Designing a minibinder for an Immunity protein 35 domain

How can one small protein cover exposed hydrocarbon, accommodate the acidic groups beside it and satisfy the backbone of an open strand edge? That is the problem posed by this site on an Immunity protein 35 domain-containing protein from Actinomycetes. All structures and binding effects described here come from computation, not measurement.

The target sequence, possibly one domain of the protein, is: METESGESYEGISEDLLFELIGELSYPDNSFLTIESQGSGDQWYVVVTLDSDDRLEVEYRNPERREHRVVPGGTASRVASDVTIWVSSVVHR

The starting binder, 68 residues long, is: MSKLERPVARLLELAERMAEESGGDAIVRLSIWEEDGYIYVRLSIKPSPDEPRWLIITMRVRASEASQ

Predicted structure:
């Protein structure tokens, strides 16, 4: 975690997200979702583990016309990338 | 240890971390239910009562794995 400021950063802890991703297991616990609900953006992220133990990440933010599904790489890279993306959509 | 215990523990740690960052005003909801042979665990959290948006994290575990 690089941020030391006292900003109203509401993102997800990267290290805890890494731990959550580490709990995924195909097929019985193969995905996690992160989303917002309430007024404002209706964005989401889905992290999925497939049968080859490969991670895949779906990002969607209709307000920004963003919808992409990308290979995730390692759990560490996914945790970092998702944390950054969630921070950007939470703070605008 | 059961396949459900670790995801729940990790989500609670996340909730605790976020509550600490918000100065203790966070609202946390944890929902657990069974649907279509899976146990779903959902953490819903906002940093204060004034925040109109919930951050929601959901995981699931096959019910046979959760019953260990």
């Amino acid at each position: 975690m690089e941020t030391e400021s006292g900003e109203s950063y509401e993102g997800i802890s990267e290290d805890l997200l890494f731990e959550l991703i580490g709990e995924l297991s195909y097929p019985d616990n193969s995905f996690l979702t992160i989303e917002s609900q309430g007024s404002g953006d209706q964005w989401y992220v889905v992290v999925t583990l497939d049968s080859d133990d490969r991670l895949e990440v779906e990002y969607r933010n209709p307000e920004r016309r963003e919808h992409r599904v990308v290979p995730g790489g390692t759990a560490s890279r996914v945790a970092s990338d998702v944390t950054i993306w969630v921070s950007s959509v939470v703070h605008r | 240890m059961s396949k459900l215990e670790r995801p729940v523990a990790r989500l609670l740690e996340l909730a605790e971390r976020m509550a600490e960052e918000s100065g203790g005003d966070a609202i946390v909801r944890l929902s657990i239910w069974e649907e279509d042979g899976y146990i779903y665990v959902r953490l819903s959290i906002k940093p204060s009562p004034d925040e109109p948006r919930w951050l929601i994290i959901t995981m699931r575990v096959r019910a046979s794995e959760a019953s260990q």

The binder's first helix lies against a target helix, and its third strand pairs with the target's strand edge. Each trial edits the best design so far and is compared with it. Edits are carried forward only where stated.

What happens with R10E/P47N, when binder R10 touches target L20 and forms a salt bridge with E19, while binder P47 has no steady partner? The modelled interaction gets much weaker. The asparagine reaches target Y9 and E10, but the glutamate sits beside target E19 and E23, making charge repulsion a likely cause.

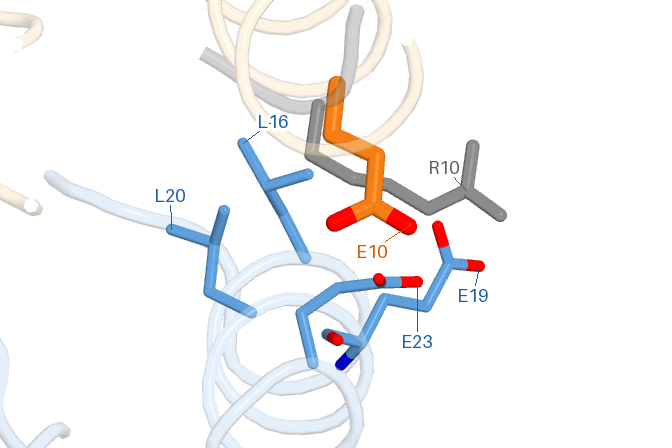
R10E beside target E19, L20 and E23, with the old side chain gray, the new one orange and target residues blue. In every panel, a dashed line is a polar contact in that particular model; the text follows the consensus of the predictions, so the two can differ.

How does R10Q/E13R fare, replacing the same arginine and a helix glutamate resting on target L16? Predicted binding hardly changes. The glutamine hydrogen-bonds to target E23, and the new arginine pairs with target E19, perhaps compensating for the lost salt bridge.

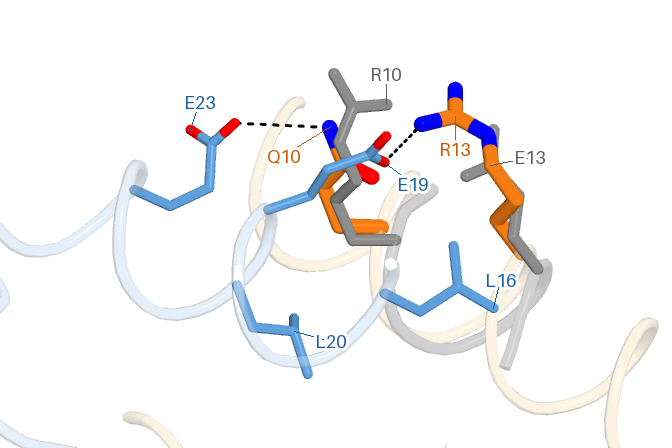
R10Q/E13R with target L16, E19, L20 and E23.

What follows from P47M/R53N, which changes the loop proline and a third-strand arginine hydrogen-bonded to the backbone of target V90? The result is a predicted gain, and both edits are kept. The methionine finds no lasting contact, while the asparagine hydrogen-bonds to target S36 and the backbone of S39, G40 and D41. Binder P52 also gains a backbone bond to target S39. A short amide seems to suit this loop, although neither edit is tested alone.

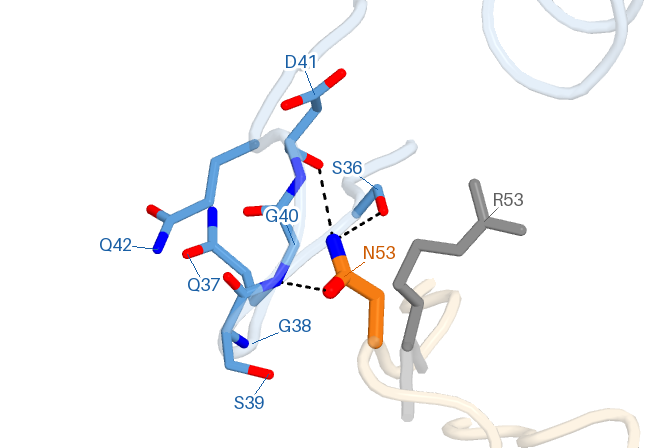
R53N with target S36 through Q42.

What does I57K/R60E do to the third strand, where the isoleucine meets target I34 and the arginine lies against target F31? It is predicted to weaken binding greatly. The variant cannot be placed reliably, so its contacts are unknown. Burying a lysine and adding an acid near an acidic target could both be costly.

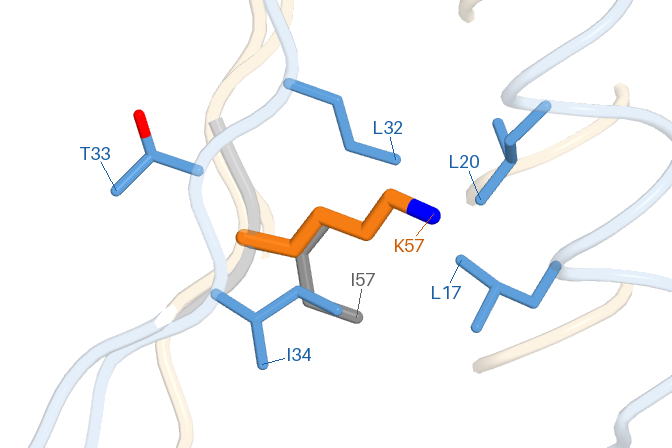
I57K laid onto the earlier design's pose, near target L20, L32 and I34.

How about W54Y/L55N, where the tryptophan pairs through its backbone with target Q37 and the leucine nestles against target I12 and W43? This variant is predicted to bind more weakly. Tyrosine preserves the backbone bond, but asparagine only grazes the target, and some helix contacts disappear. Lost hydrophobic packing is a plausible explanation.

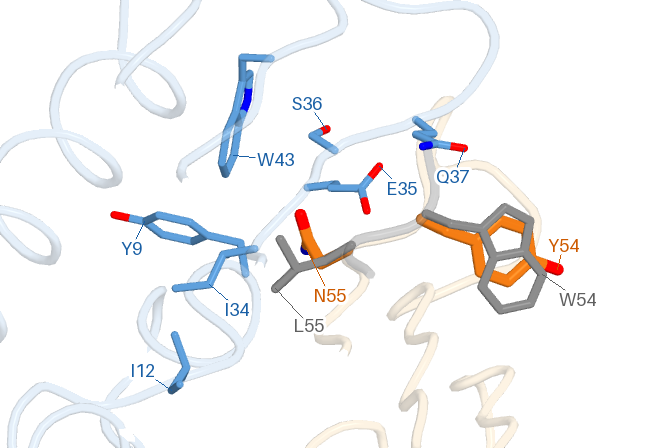
W54Y/L55N with target I12, Q37 and W43.

And L55N/M59F, which replaces that leucine along with a strand methionine touching target L20 and L32? Again there is a predicted loss. The asparagine makes little contact, and the phenylalanine retains target L32 but loses L20. Suspicion falls on L55N, common to both trials, though it is never isolated.

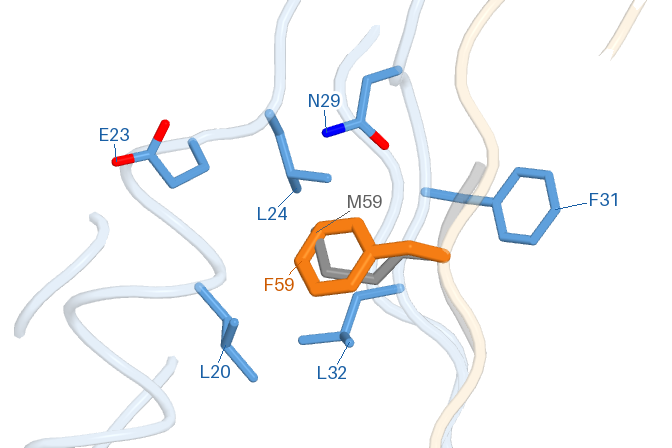
M59F with target L20, L24 and L32.

What comes of R10L/E21Q, changing the arginine paired with target E19 and a helix glutamate that skims target G11? The modelled interaction gets stronger, and both edits are carried forward. The leucine lies against target E19 and L20, binder R6 takes up a salt bridge with E19, and the glutamine makes only glancing contact. Nonpolar cover for target L20 may help, as may removing an acid.

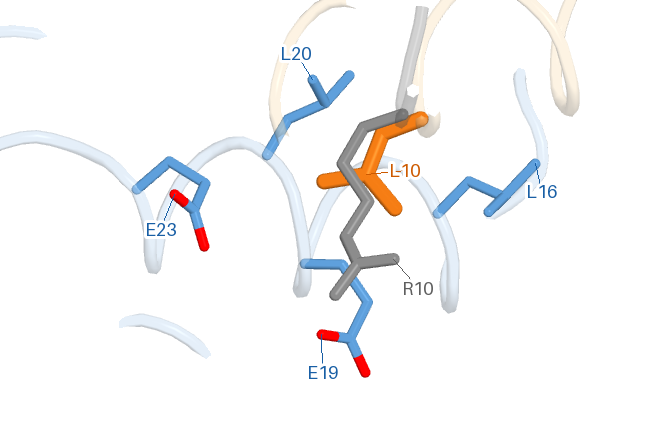
R10L with target L16, E19, L20 and E23.

What is the effect of L11Y/L14K, at helix leucines that contact target L20 and L16 respectively? A large predicted loss follows. Both replacements keep those partners, but binder E13 and R17 lose touch with target L16, and R17 loses its hydrogen bond to target S13. Extra bulk or charge probably disturbs how the helix sits.

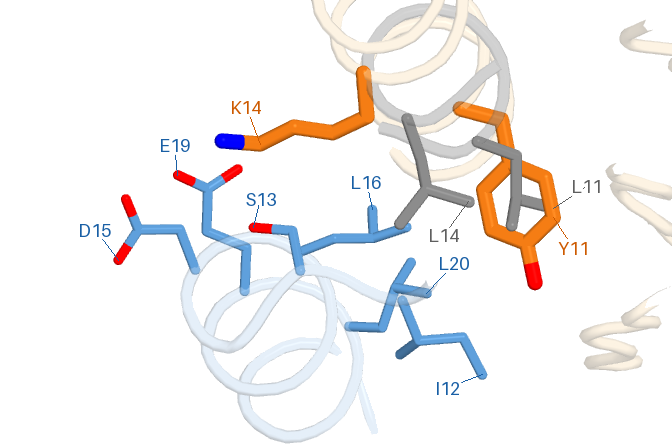
L11Y/L14K with target I12, S13, L16 and L20.

How does K3S/L55M compare, given that the helix lysine has no stable contact and the leucine meets target I12 and W43? The modelled interaction stays about level. Methionine keeps both partners and also touches target I34 and V86, while binder N53 loses its hydrogen bond to target S36. The pocket appears to accept another hydrophobic shape.

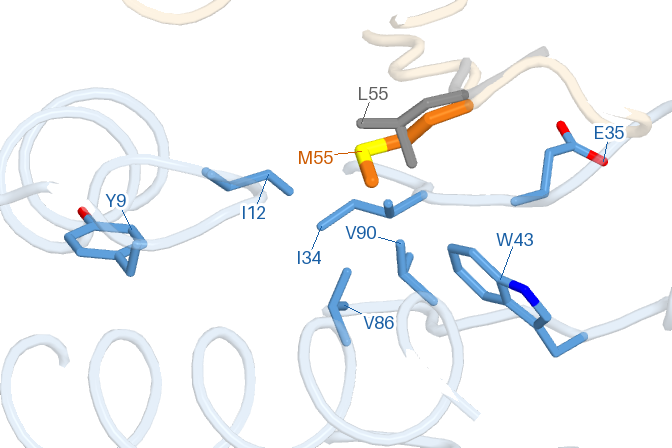
L55M with target I12, I34, W43 and V86.

What about L10N/I56N, where the leucine covers target E19 and L20, and the isoleucine touches target Q37 while pairing with the backbone of E35? The pair is predicted to weaken binding. Binder N56 keeps the backbone bond and hydrogen-bonds to target Q37, but binder N10 loses target E19, as does the salt bridge from binder R6. New polar contacts apparently fail to repay the loss of nonpolar surface.

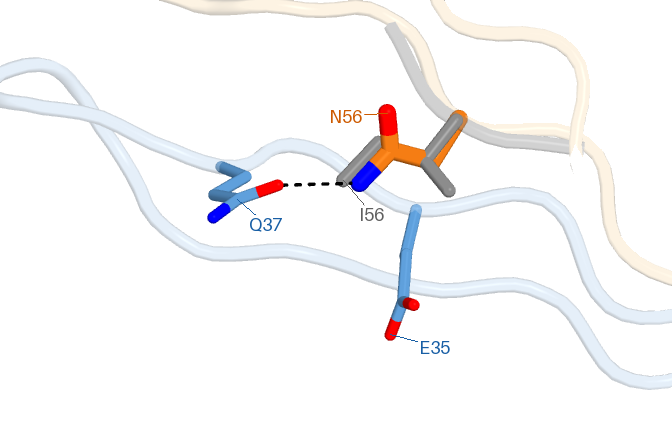
I56N with target E35 and Q37.

Where does P52S/M59L lead, altering the loop proline bonded to target S39 and the methionine against target L20 and L32? Predicted binding is essentially unchanged. Serine maintains the backbone bond, and leucine holds on to target L32 though not L20, which may be enough.

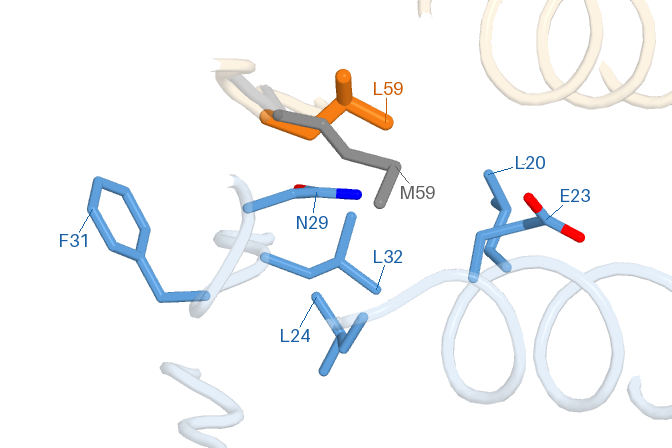
M59L with target L20, L24 and L32.

What results from P7I/I56V, at a helix proline that brushes target L20 and E23 and the isoleucine beside target Q37? The design is predicted to bind more tightly, so both edits stay. Binder I7 settles against target E23, the valine touches target E35 and Q37, and binder K3 now hydrogen-bonds to target S25, N29 and the backbone of E23. Removing proline may improve the helix, and valine suits a strand, but their contributions cannot be separated.

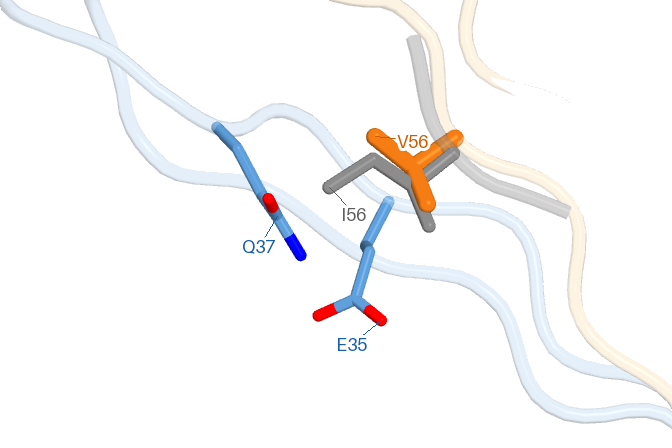
I56V with target E35 and Q37.

What does E13R/D50E change, when the glutamate leans on target L16 and the loop aspartate has no regular partner? There is no clear predicted gain or loss. Arginine still touches target L16, and the loop residue remains unengaged, suggesting that either charge serves at binder position 13.

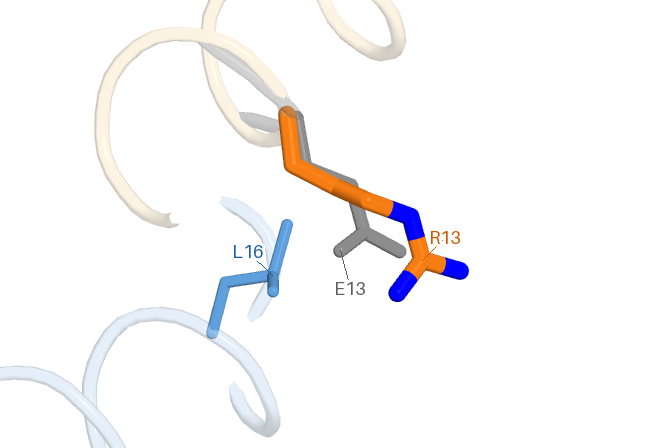
E13R with target L16.

How does E13R/A19R behave, combining that edit beside target L16 with one at a helix alanine outside the interface? Modelled binding holds steady. Binder R13 keeps the contact and R19 finds none, so the added charge probably has little to act on.

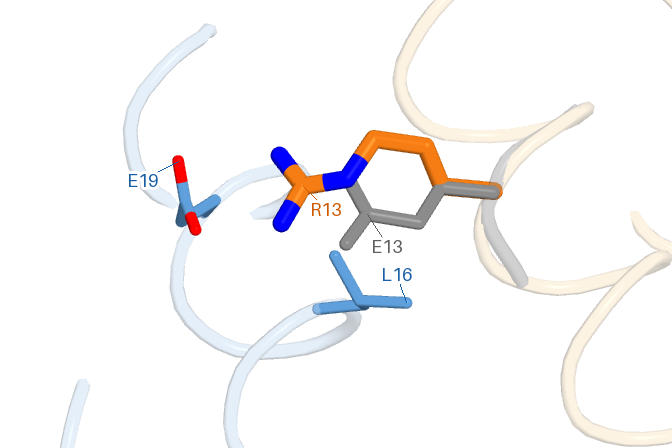
E13R with target L16 and E19.

What happens with E35K/Y38W, where the first-strand glutamate has no steady contact and the second-strand tyrosine hydrogen-bonds to target D28? Expected affinity is much the same. The lysine stays unengaged, and tryptophan touches target D28 without the hydrogen bond. A new backbone bond from binder R62 to that aspartate may compensate.

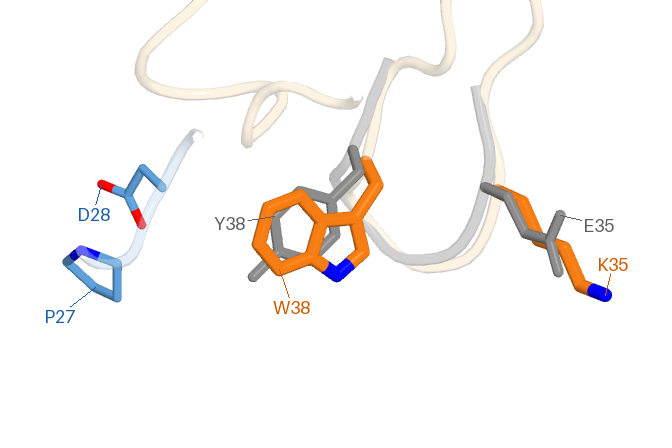
E35K/Y38W with target P27 and D28.

What if E13R/R17E swaps two helix charges, both touching target L16, with the original arginine also hydrogen-bonded to target S13? The swap is about neutral for predicted binding. Binder R13 retains target L16, while E17 scarcely reaches either partner, so the hydrogen bond seems dispensable here.

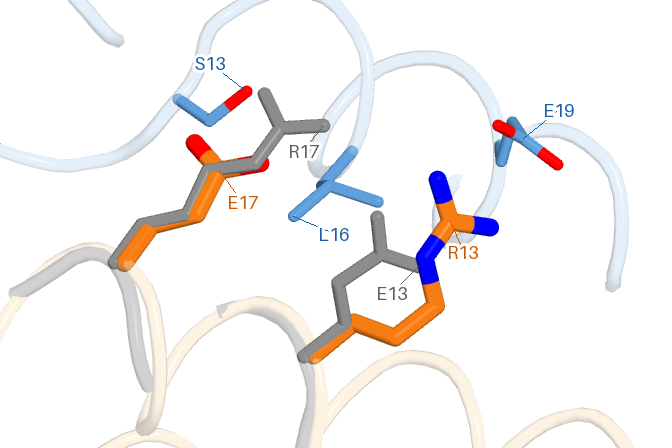
E13R/R17E with target S13, L16 and E19.

How does R6Y/W54Q turn out, replacing a helix arginine salt-bridged to target E23 and the tryptophan paired with target Q37? The modelled interaction gets weaker. Glutamine preserves the backbone bond, and tyrosine touches target E23 but cannot pair with its charge. The missing salt bridge is a likely cause, though losing tryptophan may also matter.

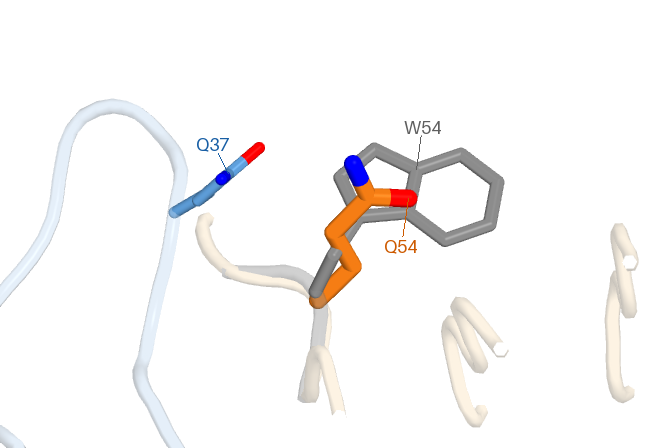
W54Q with target Q37.

What follows from E13R/D25R, at the glutamate against target L16 and a loop aspartate with no lasting contact? Predicted binding barely moves. Binder R13 still meets target L16 and R25 gains no partner, suggesting that positive charge alone adds little.

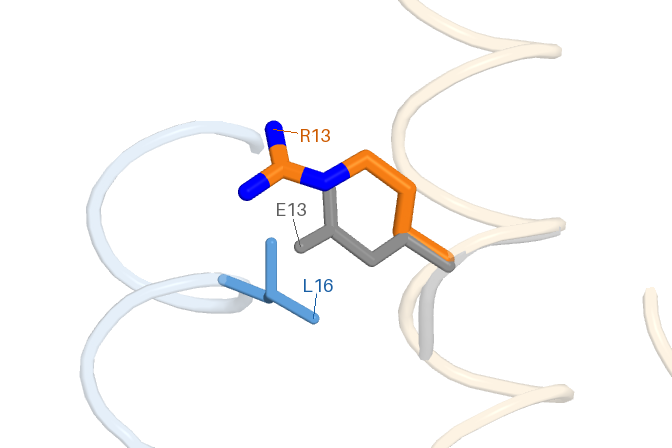
E13R beside target L16.

The best design overall carries P7I/R10L/E21Q/P47M/R53N/I56V and is predicted to bind much more tightly than the starting binder.

Its sequence is: MSKLERIVALLLELAERMAEQSGGDAIVRLSIWEEDGYIYVRLSIKMSPDEPNWLVITMRVRASEASQ

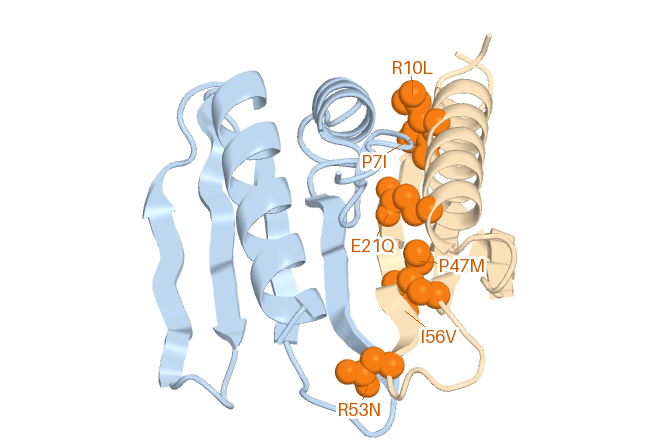
The final complex, with the target pale blue, the binder pale orange and side chains that differ from the start as orange spheres.

The predictions favor a binder strand whose positions 54, 56 and 58 pair with the backbone of target Q37, E35 and T33. Hydrophobic side chains at binder positions 55, 57 and 59 cover target I12, L20, L32, I34 and W43, with leucine or methionine acceptable at 55 and 59. The favored design also has valine at 56 and an asparagine at 53 that bonds to the backbone of target S39 through D41.

On the binder helix, the predictions favor leucines at 10, 11 and 14 over target I12, L16 and L20, isoleucine in place of proline at 7, and arginine at 6 facing target E23. Because the edits come in pairs, these individual preferences remain inferences. The modelled results argue against an acid at binder position 10 and against charged or small polar side chains in the hydrophobic patch, and they show no clear benefit from positive charge that lacks a partner.